Engineer: The target is a DUF1801 domain-containing protein from Actinomyces, or possibly one domain of it: MAQNKTRPTDVPVEDFLATATPRRREESRVLIDLMQGITGEPPVMWGPSIIGFGSYHYRYSSGRQGDAALAAFSPRKARMTIYLPDGCARHADALASLGPDSSTVSCVYVSRLSDIDLDVLNGIVTESVAHMRALPDQSQPAEES

The starting minibinder is: GKSYIEKLMEKDQEYANKLLKKKRNGEELTDDEKETLKEFIELFAYFGYPEFGKEIKEEIKKN

Structure prediction before any mutation:
């Protein structure tokens, strides 16, 4: 019966951004405009440093469940983290064209937003959001027949 | 069947454990590898594995 405790907070995004460097604040405004434009959702804090847009529910085979944003990023000092809940592998060709970046299976890391192609990033996030929206809603048990 | 995010988190856990093993064996992590471990702390909490995030945090403190 474990449930993820990470969820949207009441902390205003602007209060969080006030603690960031000027460059990270500016980069965050670019990503907010991009992700809000793609999702149609306002930016919301999803924990101490994650800015997320929209939401979906996940349920693990263990019974563990929780919510996560459809699109999200985190303006960290060393790197800007962009969360891809549909995984980086689906975007391999686009990521190869993005510019200087590194990634794990679920995150893209960028040192400076000015070093990457924002049109490519827009395409990646657009595809990711579309994929996540097409997944079945897991807030309820499987349909009763 | 495993959810899409669950499968991703398992792969991230495998990578995190590889980096932690590297550290425990006395190998020097690159700056990028170190930063990835730090970011995994919040990532794993975000996706429902706060206990593993805490394990990473404790392992990073060891030296």
């Amino acid at each position: 019966m474990a449930q993820n405790k990470t969820r949207p907070t009441d902390v205003p995004v602007e209060d969080f951004l006030a603690t960031a460097t000027p460059r990270r604040r500016e980069e965050s405004r670019v990503l907010i405009d991009l992700m809000q434009g793609i999702t149609g959702e306002p930016p919301v804090m999803w924990g101490p440093s994650i800015i997320g847009f929209g939401s979906y529910h996940y349920r693990y085979s263990s019974g563990r469940q929780g919510d996560a944003a459809l699109a999200a990023f985190s303006p960290r000092k060393a790197r800007m983290t962009i969360y891809l809940p549909d995984g980086c592998a689906r975007h391999a060709d686009a990521l190869a064209s993005l510019g200087p970046d590194s990634s794990t299976v679920s995150c893209v890391y960028v040192s400076r937003l000015s070093d990457i192609d924002l049109d490519v990033l827009n395409g990646i996030v657009t595809e990711s959001v579309a994929h996540m929206r097409a997944l079945p809603d897991q807030s309820q048990p499987a349909e009763e027949s | 069947g495993k959810s899409y995010i669950e499968k991703l988190m398992e792969k991230d856990q495998e990578y995190a454990n590889k980096l932690l093993k590297k550290k425990r064996n006395g190998e020097e992590l690159t700056d990028d590898e170190k930063e990835t471990l730090k970011e995994f702390i919040e990532l794993f909490a975000y996706f429902g594995y706060p206990e593993f995030g805490k394990e990473i945090k404790e392992e990073i403190k060891k030296n």

Where do they meet?

Analyst: The binder's first helix lies against the target's Tyr60, Pro85 to Gly87, Val105 and Ser106. Its second helix runs from target Arg76 and Arg79 past Tyr83 to Trp46 and Ile50. The following loop and the start of the third helix reach target Tyr58 and Arg64. Nothing here is measured in a lab; structures and outcomes alike are computed predictions.

Engineer: What does changing the binder's glutamate 51 to leucine do to affinity?

Analyst: It lowers predicted affinity. Glu51, in the third helix, forms a salt bridge with target Arg64. Leucine has no charge to offer and finds no steady contact, which probably explains the loss.

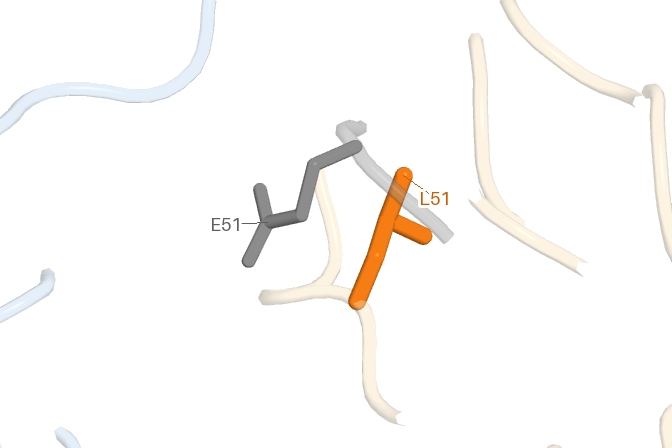
Glutamate 51 to leucine, with the old binder laid onto the new pose, the old side chain gray and the new orange; target residues would be blue, but none is close enough to draw. The close-ups each come from a single predicted structure, whose polar contacts are dashed; some don't hold up in repeat predictions, and the text doesn't count them.

Engineer: How does tyrosine 46 to phenylalanine affect recognition of the target?

Analyst: Predicted recognition looks essentially the same. This second-helix ring still lies against target Trp46, Ile50 and Ala68. It loses contact with target Thr6 and its hydrogen bond to the backbone of Ala69, so the hydroxyl seems dispensable.

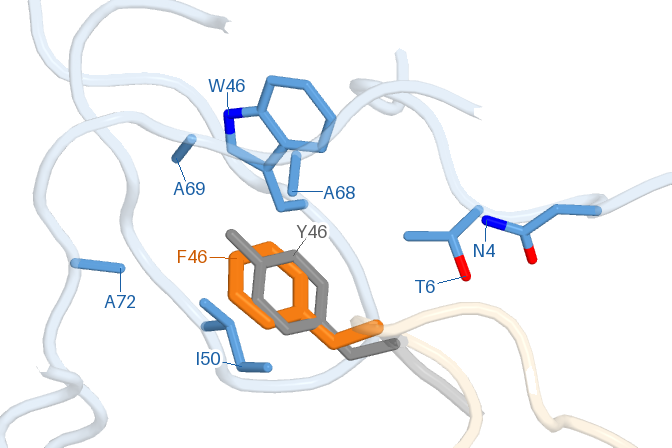
Tyrosine 46 to phenylalanine, near target Thr6, Trp46, Ile50, Ala68 and Ala69.

Engineer: Is the variant with lysine 11 to leucine and glutamate 51 to tryptophan predicted to bind more strongly?

Analyst: No, it appears to bind more weakly. Leu11, in the first helix, keeps lysine's contact with target Val105. Trp51 hydrogen-bonds to target Asn4 and, through its backbone, to Arg64, but the salt bridge is gone. That echoes Leu51, though the two changes can't be separated here.

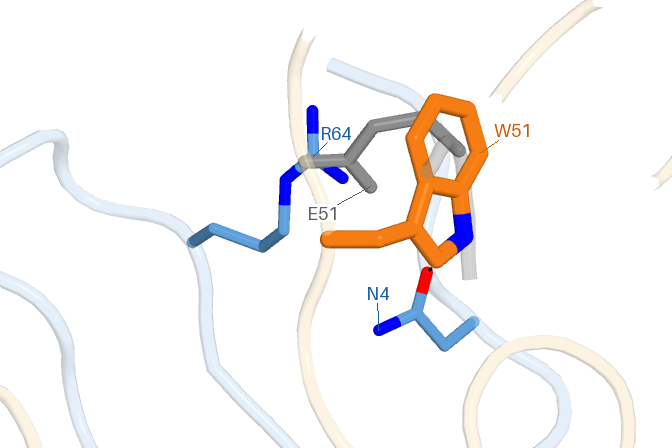
Glutamate 51 to tryptophan, with the old binder laid onto the new pose, near target Asn4 and Arg64.

Engineer: True or false: glutamate 42 to phenylalanine with leucine 43 to proline would cost some binding.

Analyst: True, and the predicted loss is large. Glu42 normally hydrogen-bonds to target Ser49 and pairs with Arg76, while Leu43 touches target Tyr83. The variant has no reliable modelled placement, so its contacts can't be read. Phenylalanine can't supply those polar bonds, and proline may disrupt the second helix; either could be responsible.

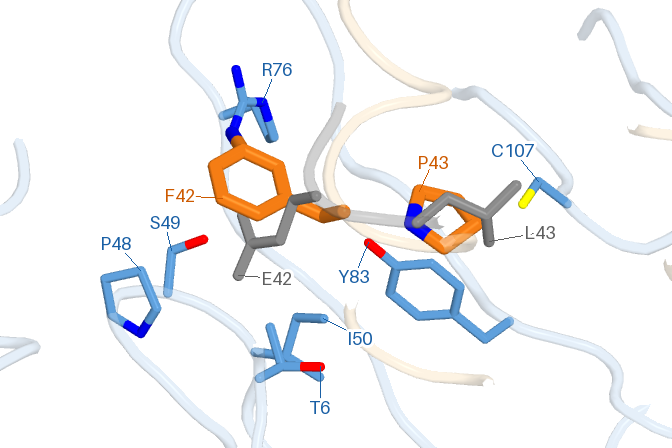
Glutamate 42 to phenylalanine and leucine 43 to proline, near target Ser49, Arg76 and Tyr83.

Engineer: Is binding preserved, improved or reduced after glutamate 6 to valine and leucine 8 to valine?

Analyst: Preserved, in the prediction. In the first helix, Val6 gives up glutamate's hydrogen bonds to target Ser61 but still touches Tyr60. Val8, like leucine, meets target Gly87. Keeping those nonpolar contacts may be enough.

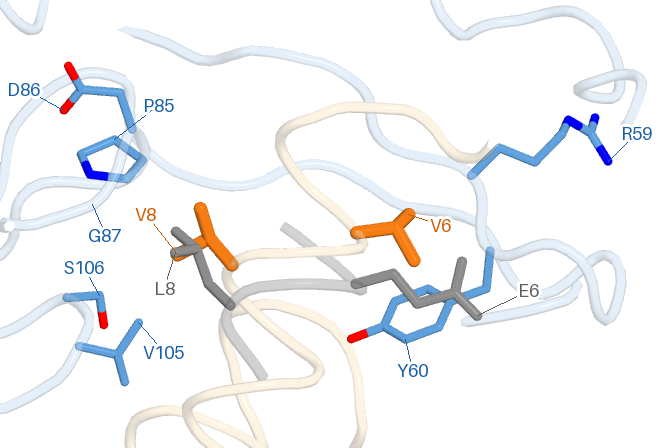
Leucine 8 to valine and glutamate 6 to valine, near target Tyr60, Gly87 and Val105.

Engineer: With glutamate 6 to methionine and lysine 11 to arginine, does it bind more tightly than the best design so far?

Analyst: No, it's expected to bind about as tightly. Met6 rests against target Tyr60 and Ser61 without hydrogen bonds, again suggesting those bonds are optional. Arg11 keeps both lysine's charge and its contact with target Val105.

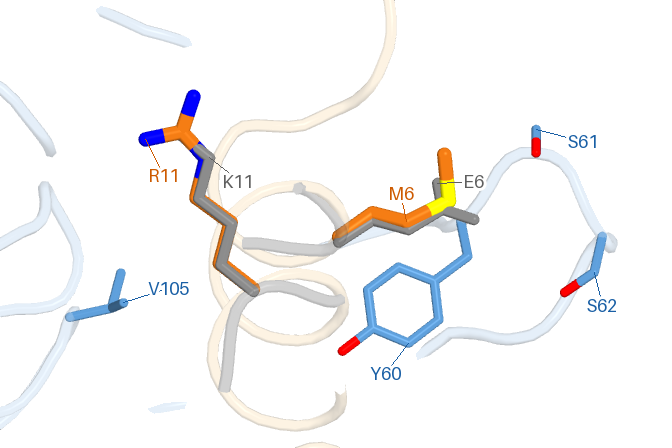
Glutamate 6 to methionine and lysine 11 to arginine, near target Tyr60, Ser61 and Val105.

Engineer: What do aspartate 12 to valine and tyrosine 49 to glutamine do to affinity?

Analyst: Nothing meaningful; predicted affinity holds steady. Position 12, in the first helix, trades a hydrogen bond to target Ser106 for contact with Val105. In the loop, Gln49 keeps tyrosine's contact with target Tyr60 but not with Arg64. The gains and losses may offset each other.

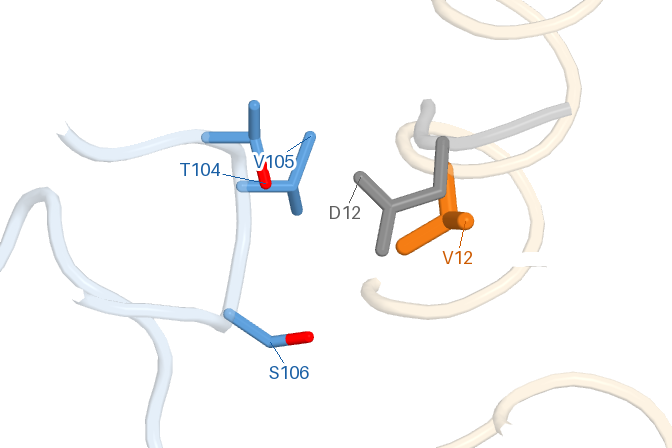
Aspartate 12 to valine, near target Thr104, Val105 and Ser106.

Engineer: Help me understand how leucine 43 to phenylalanine with glutamate 51 to isoleucine affects recognition.

Analyst: Predicted recognition suffers. Phe43 touches target Tyr83 as leucine does, while Ile51 loses the bridge to target Arg64 and finds no lasting partner. Since Leu51 alone also does worse, position 51 is the likelier cause.

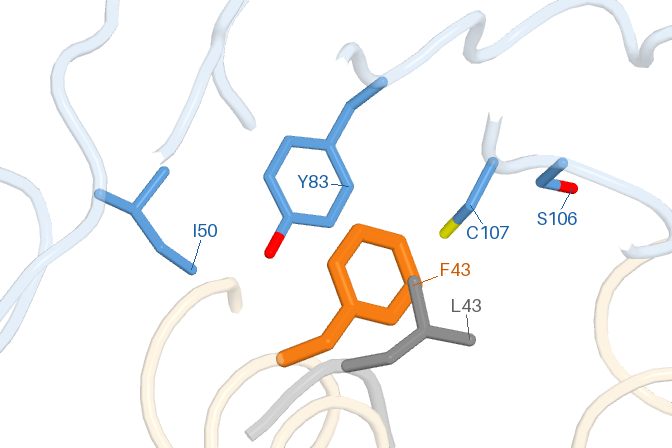
Leucine 43 to phenylalanine, near target Ile50, Tyr83 and Cys107.

Engineer: Is the tyrosine 49 to arginine variant predicted to bind more strongly?

Analyst: Yes, much more strongly, and it becomes the best design so far. The local contacts don't explain this: Arg49 touches target Tyr60 and Arg64 as tyrosine does, and even brings like charges together. Elsewhere, binder Tyr4 gains a hydrogen bond to target His131 and binder Ile5 reaches target Tyr58, so a shift in the fit may contribute.

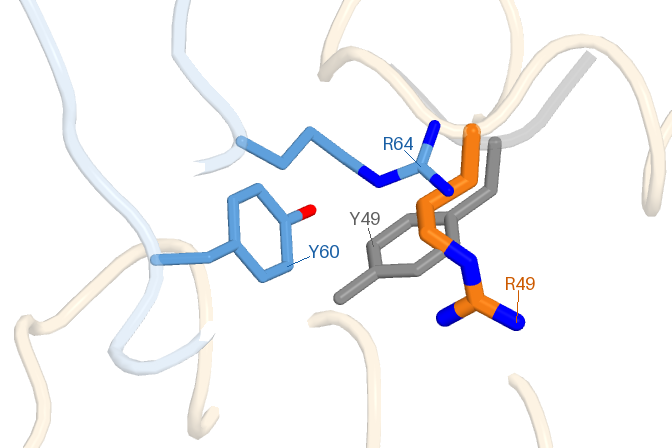
Tyrosine 49 to arginine, near target Tyr60 and Arg64.

Engineer: True or false: leucine 8 to serine would cost that design some binding.

Analyst: True, binding is predicted to drop. Leu8 now spans target Pro85, Gly87, Val105 and Ser106, whereas serine reaches only Val105. With valine tolerated earlier, this spot seems to want some nonpolar bulk.

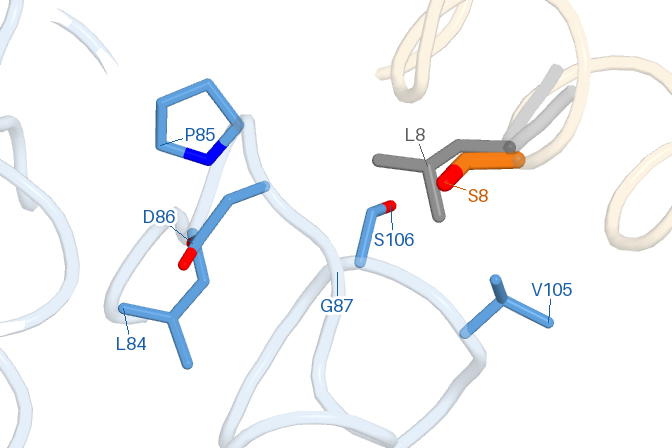
Leucine 8 to serine, near target Pro85, Gly87, Val105 and Ser106.

Engineer: Is binding preserved, improved or reduced after leucine 43 to phenylalanine with phenylalanine 47 to methionine?

Analyst: Improved, in the prediction, so both changes carry forward alongside Arg49. Phe43 keeps contact with target Tyr83 and adds Cys107. Met47, ending the second helix, retains the backbone hydrogen bonds to target Tyr58 and Tyr60, but leans on Tyr58 instead of Ala68 and Pro85. A larger ring and a flexible neighbour may fit better together, though neither earns the credit alone.

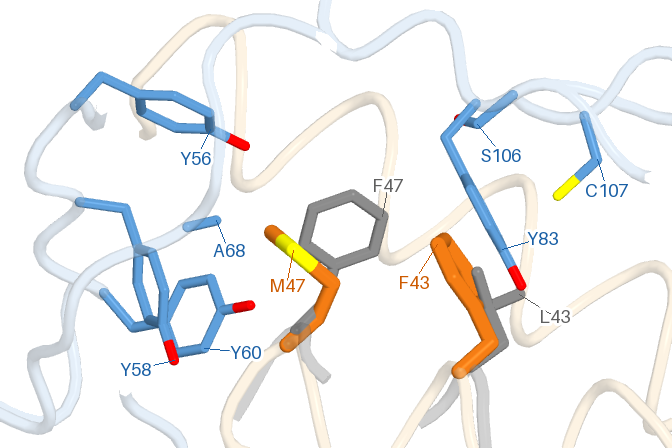
Phenylalanine 47 to methionine and leucine 43 to phenylalanine, near target Tyr58, Tyr60, Tyr83 and Cys107.

Engineer: Does threonine 36 to phenylalanine with tyrosine 46 to valine bind more tightly than the best design so far?

Analyst: No, it's expected to bind far less tightly. Phe36, in the second helix, trades a hydrogen bond to target Arg79 for contact with Thr104. Val46 touches only target Ile50, losing Thr6, Trp46, Ala68 and Ala69. Since phenylalanine is tolerated at 46, the ring probably matters, but Phe36 may share the blame.

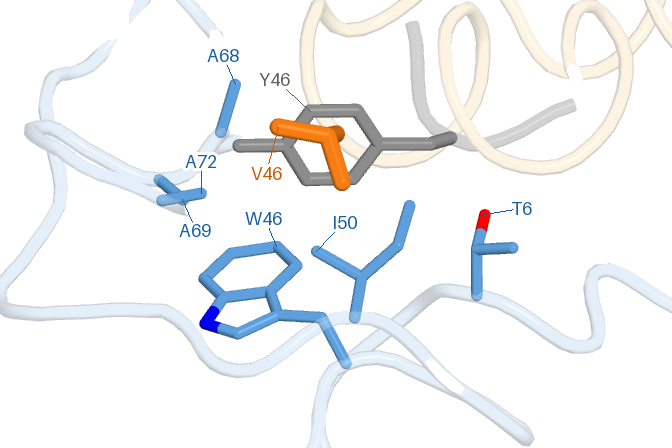
Tyrosine 46 to valine, near target Trp46, Ile50, Ala68 and Ala69.

Engineer: What do isoleucine 5 to phenylalanine and glutamate 35 to glutamine do to affinity?

Analyst: They lower predicted affinity. In the first helix, Ile5 touches target Tyr56 and Met132, whereas Phe5 lies against Tyr58 and Tyr60. In the second, Gln35 keeps contact with target Ala78 and Arg79 but removes a negative charge beside that arginine. Either the added bulk or the lost charge could matter.

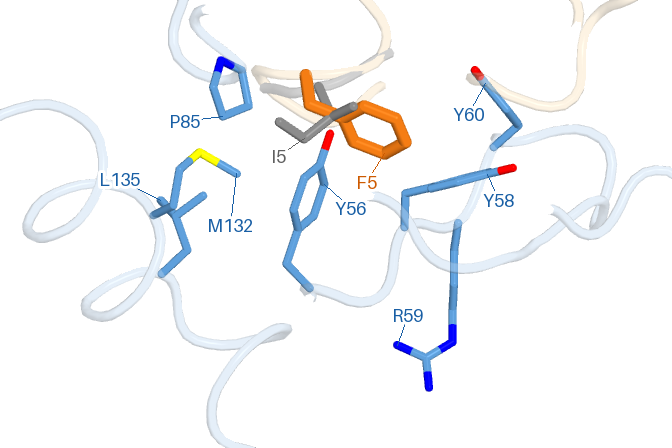
Isoleucine 5 to phenylalanine, near target Tyr56, Tyr58, Tyr60 and Met132.

Engineer: How do isoleucine 5 to threonine and aspartate 12 to glutamine affect recognition?

Analyst: Predicted recognition improves, and both join the best design so far. Thr5 leaves target Tyr56 and Met132 for Tyr58, and hydrogen-bonds to Gln138. Gln12 keeps aspartate's bond to target Ser106 and adds bonds to Thr104 and the Val105 backbone. Threonine's hydroxyl and glutamine's longer reach both plausibly help, in unknown shares.

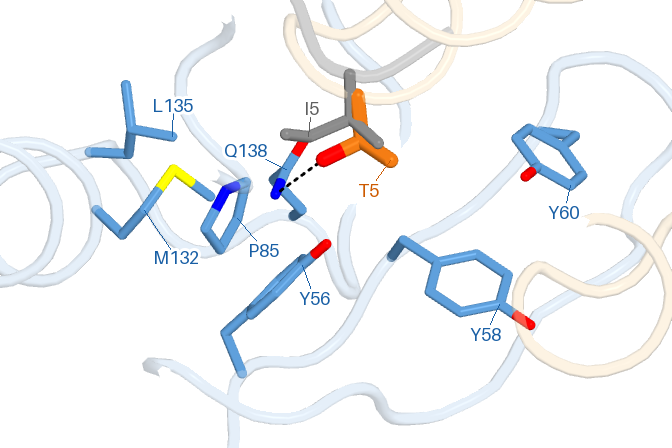
Isoleucine 5 to threonine, near target Tyr56, Tyr58, Met132 and Gln138.

Engineer: Is the variant with glutamine 12 to leucine and glycine 48 to tryptophan predicted to bind more strongly?

Analyst: No, it appears to bind far more weakly. Leu12 still touches target Val105 but loses glutamine's hydrogen bonds. In the loop, Trp48 meets target Tyr58 and Tyr60 yet loses glycine's backbone bond to Arg64. Valine is tolerated at 12 in an earlier design, so strain in a turn suited to glycine is plausible, though not isolated.

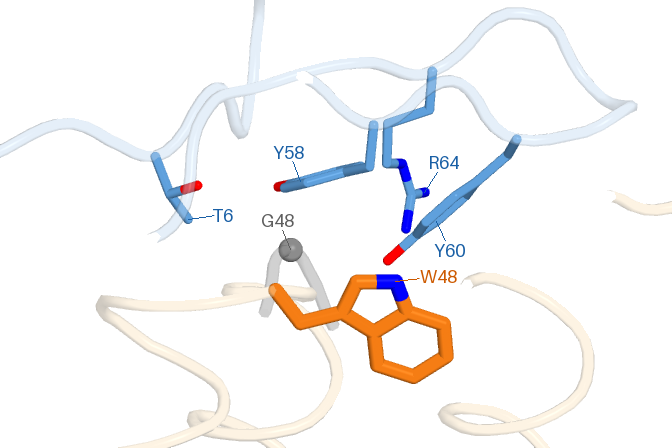
Glycine 48 to tryptophan, near target Tyr58, Tyr60 and Arg64.

Engineer: True or false: glycine 1 to glutamine with methionine 9 to glutamine would cost some binding.

Analyst: False; predicted binding is retained, without a gain. Either residue at the binder's tip only grazes the target near Ala142. In the first helix, Met9 rests on target Tyr60, while Gln9 merely brushes Tyr60 and Ser106. Both positions seem peripheral.

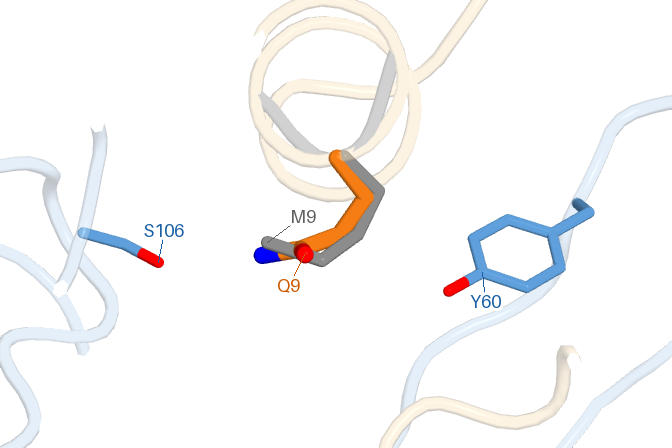
Methionine 9 to glutamine, near target Tyr60 and Ser106.

Engineer: Is binding preserved, improved or reduced after threonine 5 to isoleucine and glutamate 6 to tryptophan?

Analyst: Greatly reduced, in the prediction. Ile5 touches target Met132 and Leu135 but lacks threonine's bonds to Gln138. Trp6 keeps target Tyr60 and loses Ser61, and binder Gln12 loses its bond to target Ser106. Earlier designs tolerate Ile5, and valine or methionine at 6, so tryptophan's bulk may add to the cost of losing threonine.

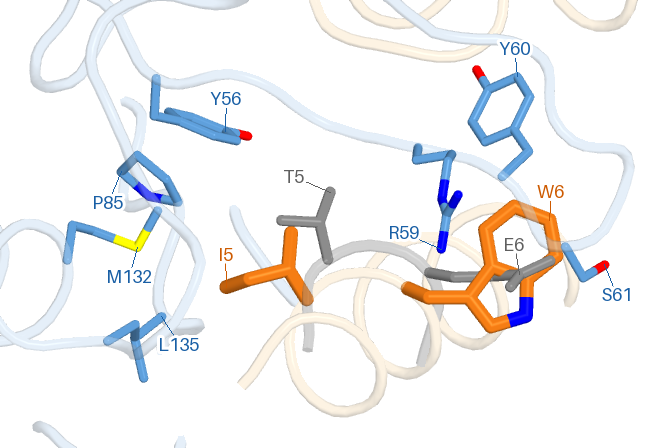
Threonine 5 to isoleucine and glutamate 6 to tryptophan, near target Tyr60, Ser61, Met132 and Leu135.

Engineer: Which design is best overall?

Analyst: The one carrying Thr5, Gln12, Phe43, Met47 and Arg49. It's predicted to bind far better than the start, with a confidently modelled interface. Its sequence is: GKSYTEKLMEKQQEYANKLLKKKRNGEELTDDEKETLKEFIEFFAYMGRPEFGKEIKEEIKKN

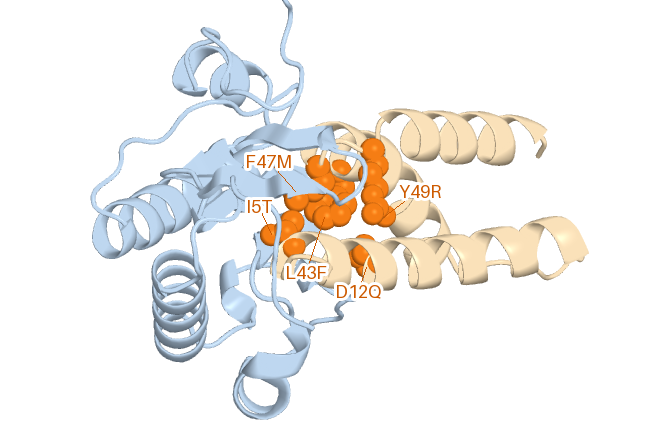
The final complex, with the target pale blue, the binder pale orange and side chains that differ from the start as orange spheres.

Engineer: So what does this target want from a binder?

Analyst: The predictions favor acidic side chains facing its arginines: binder Glu51 at target Arg64, Glu42 at Arg76, and Glu39 at Arg76 and Arg79. Only Glu51 has support from a single change, and Glu39 is never varied. They favor an aromatic ring at binder position 46, against target Trp46 and Ile50, and nonpolar bulk at 8, near target Gly87 and Val105.

Binder Phe43 with Met47 is favored against target Tyr83 and Tyr58, as is Thr5 with Gln12, hydrogen-bonding to target Gln138 and Thr104 to Ser106. Arginine at binder position 49 gives the largest predicted gain, for unclear reasons. Positions 1 and 9 look forgiving.

The predictions argue against nonpolar replacements for Glu51 and against serine at 8. Less certainly, because these come in paired changes, they disfavor proline in the second helix, losing Glu42 or the ring at 46, and large aromatics at 5, 6, 36 or in place of Gly48.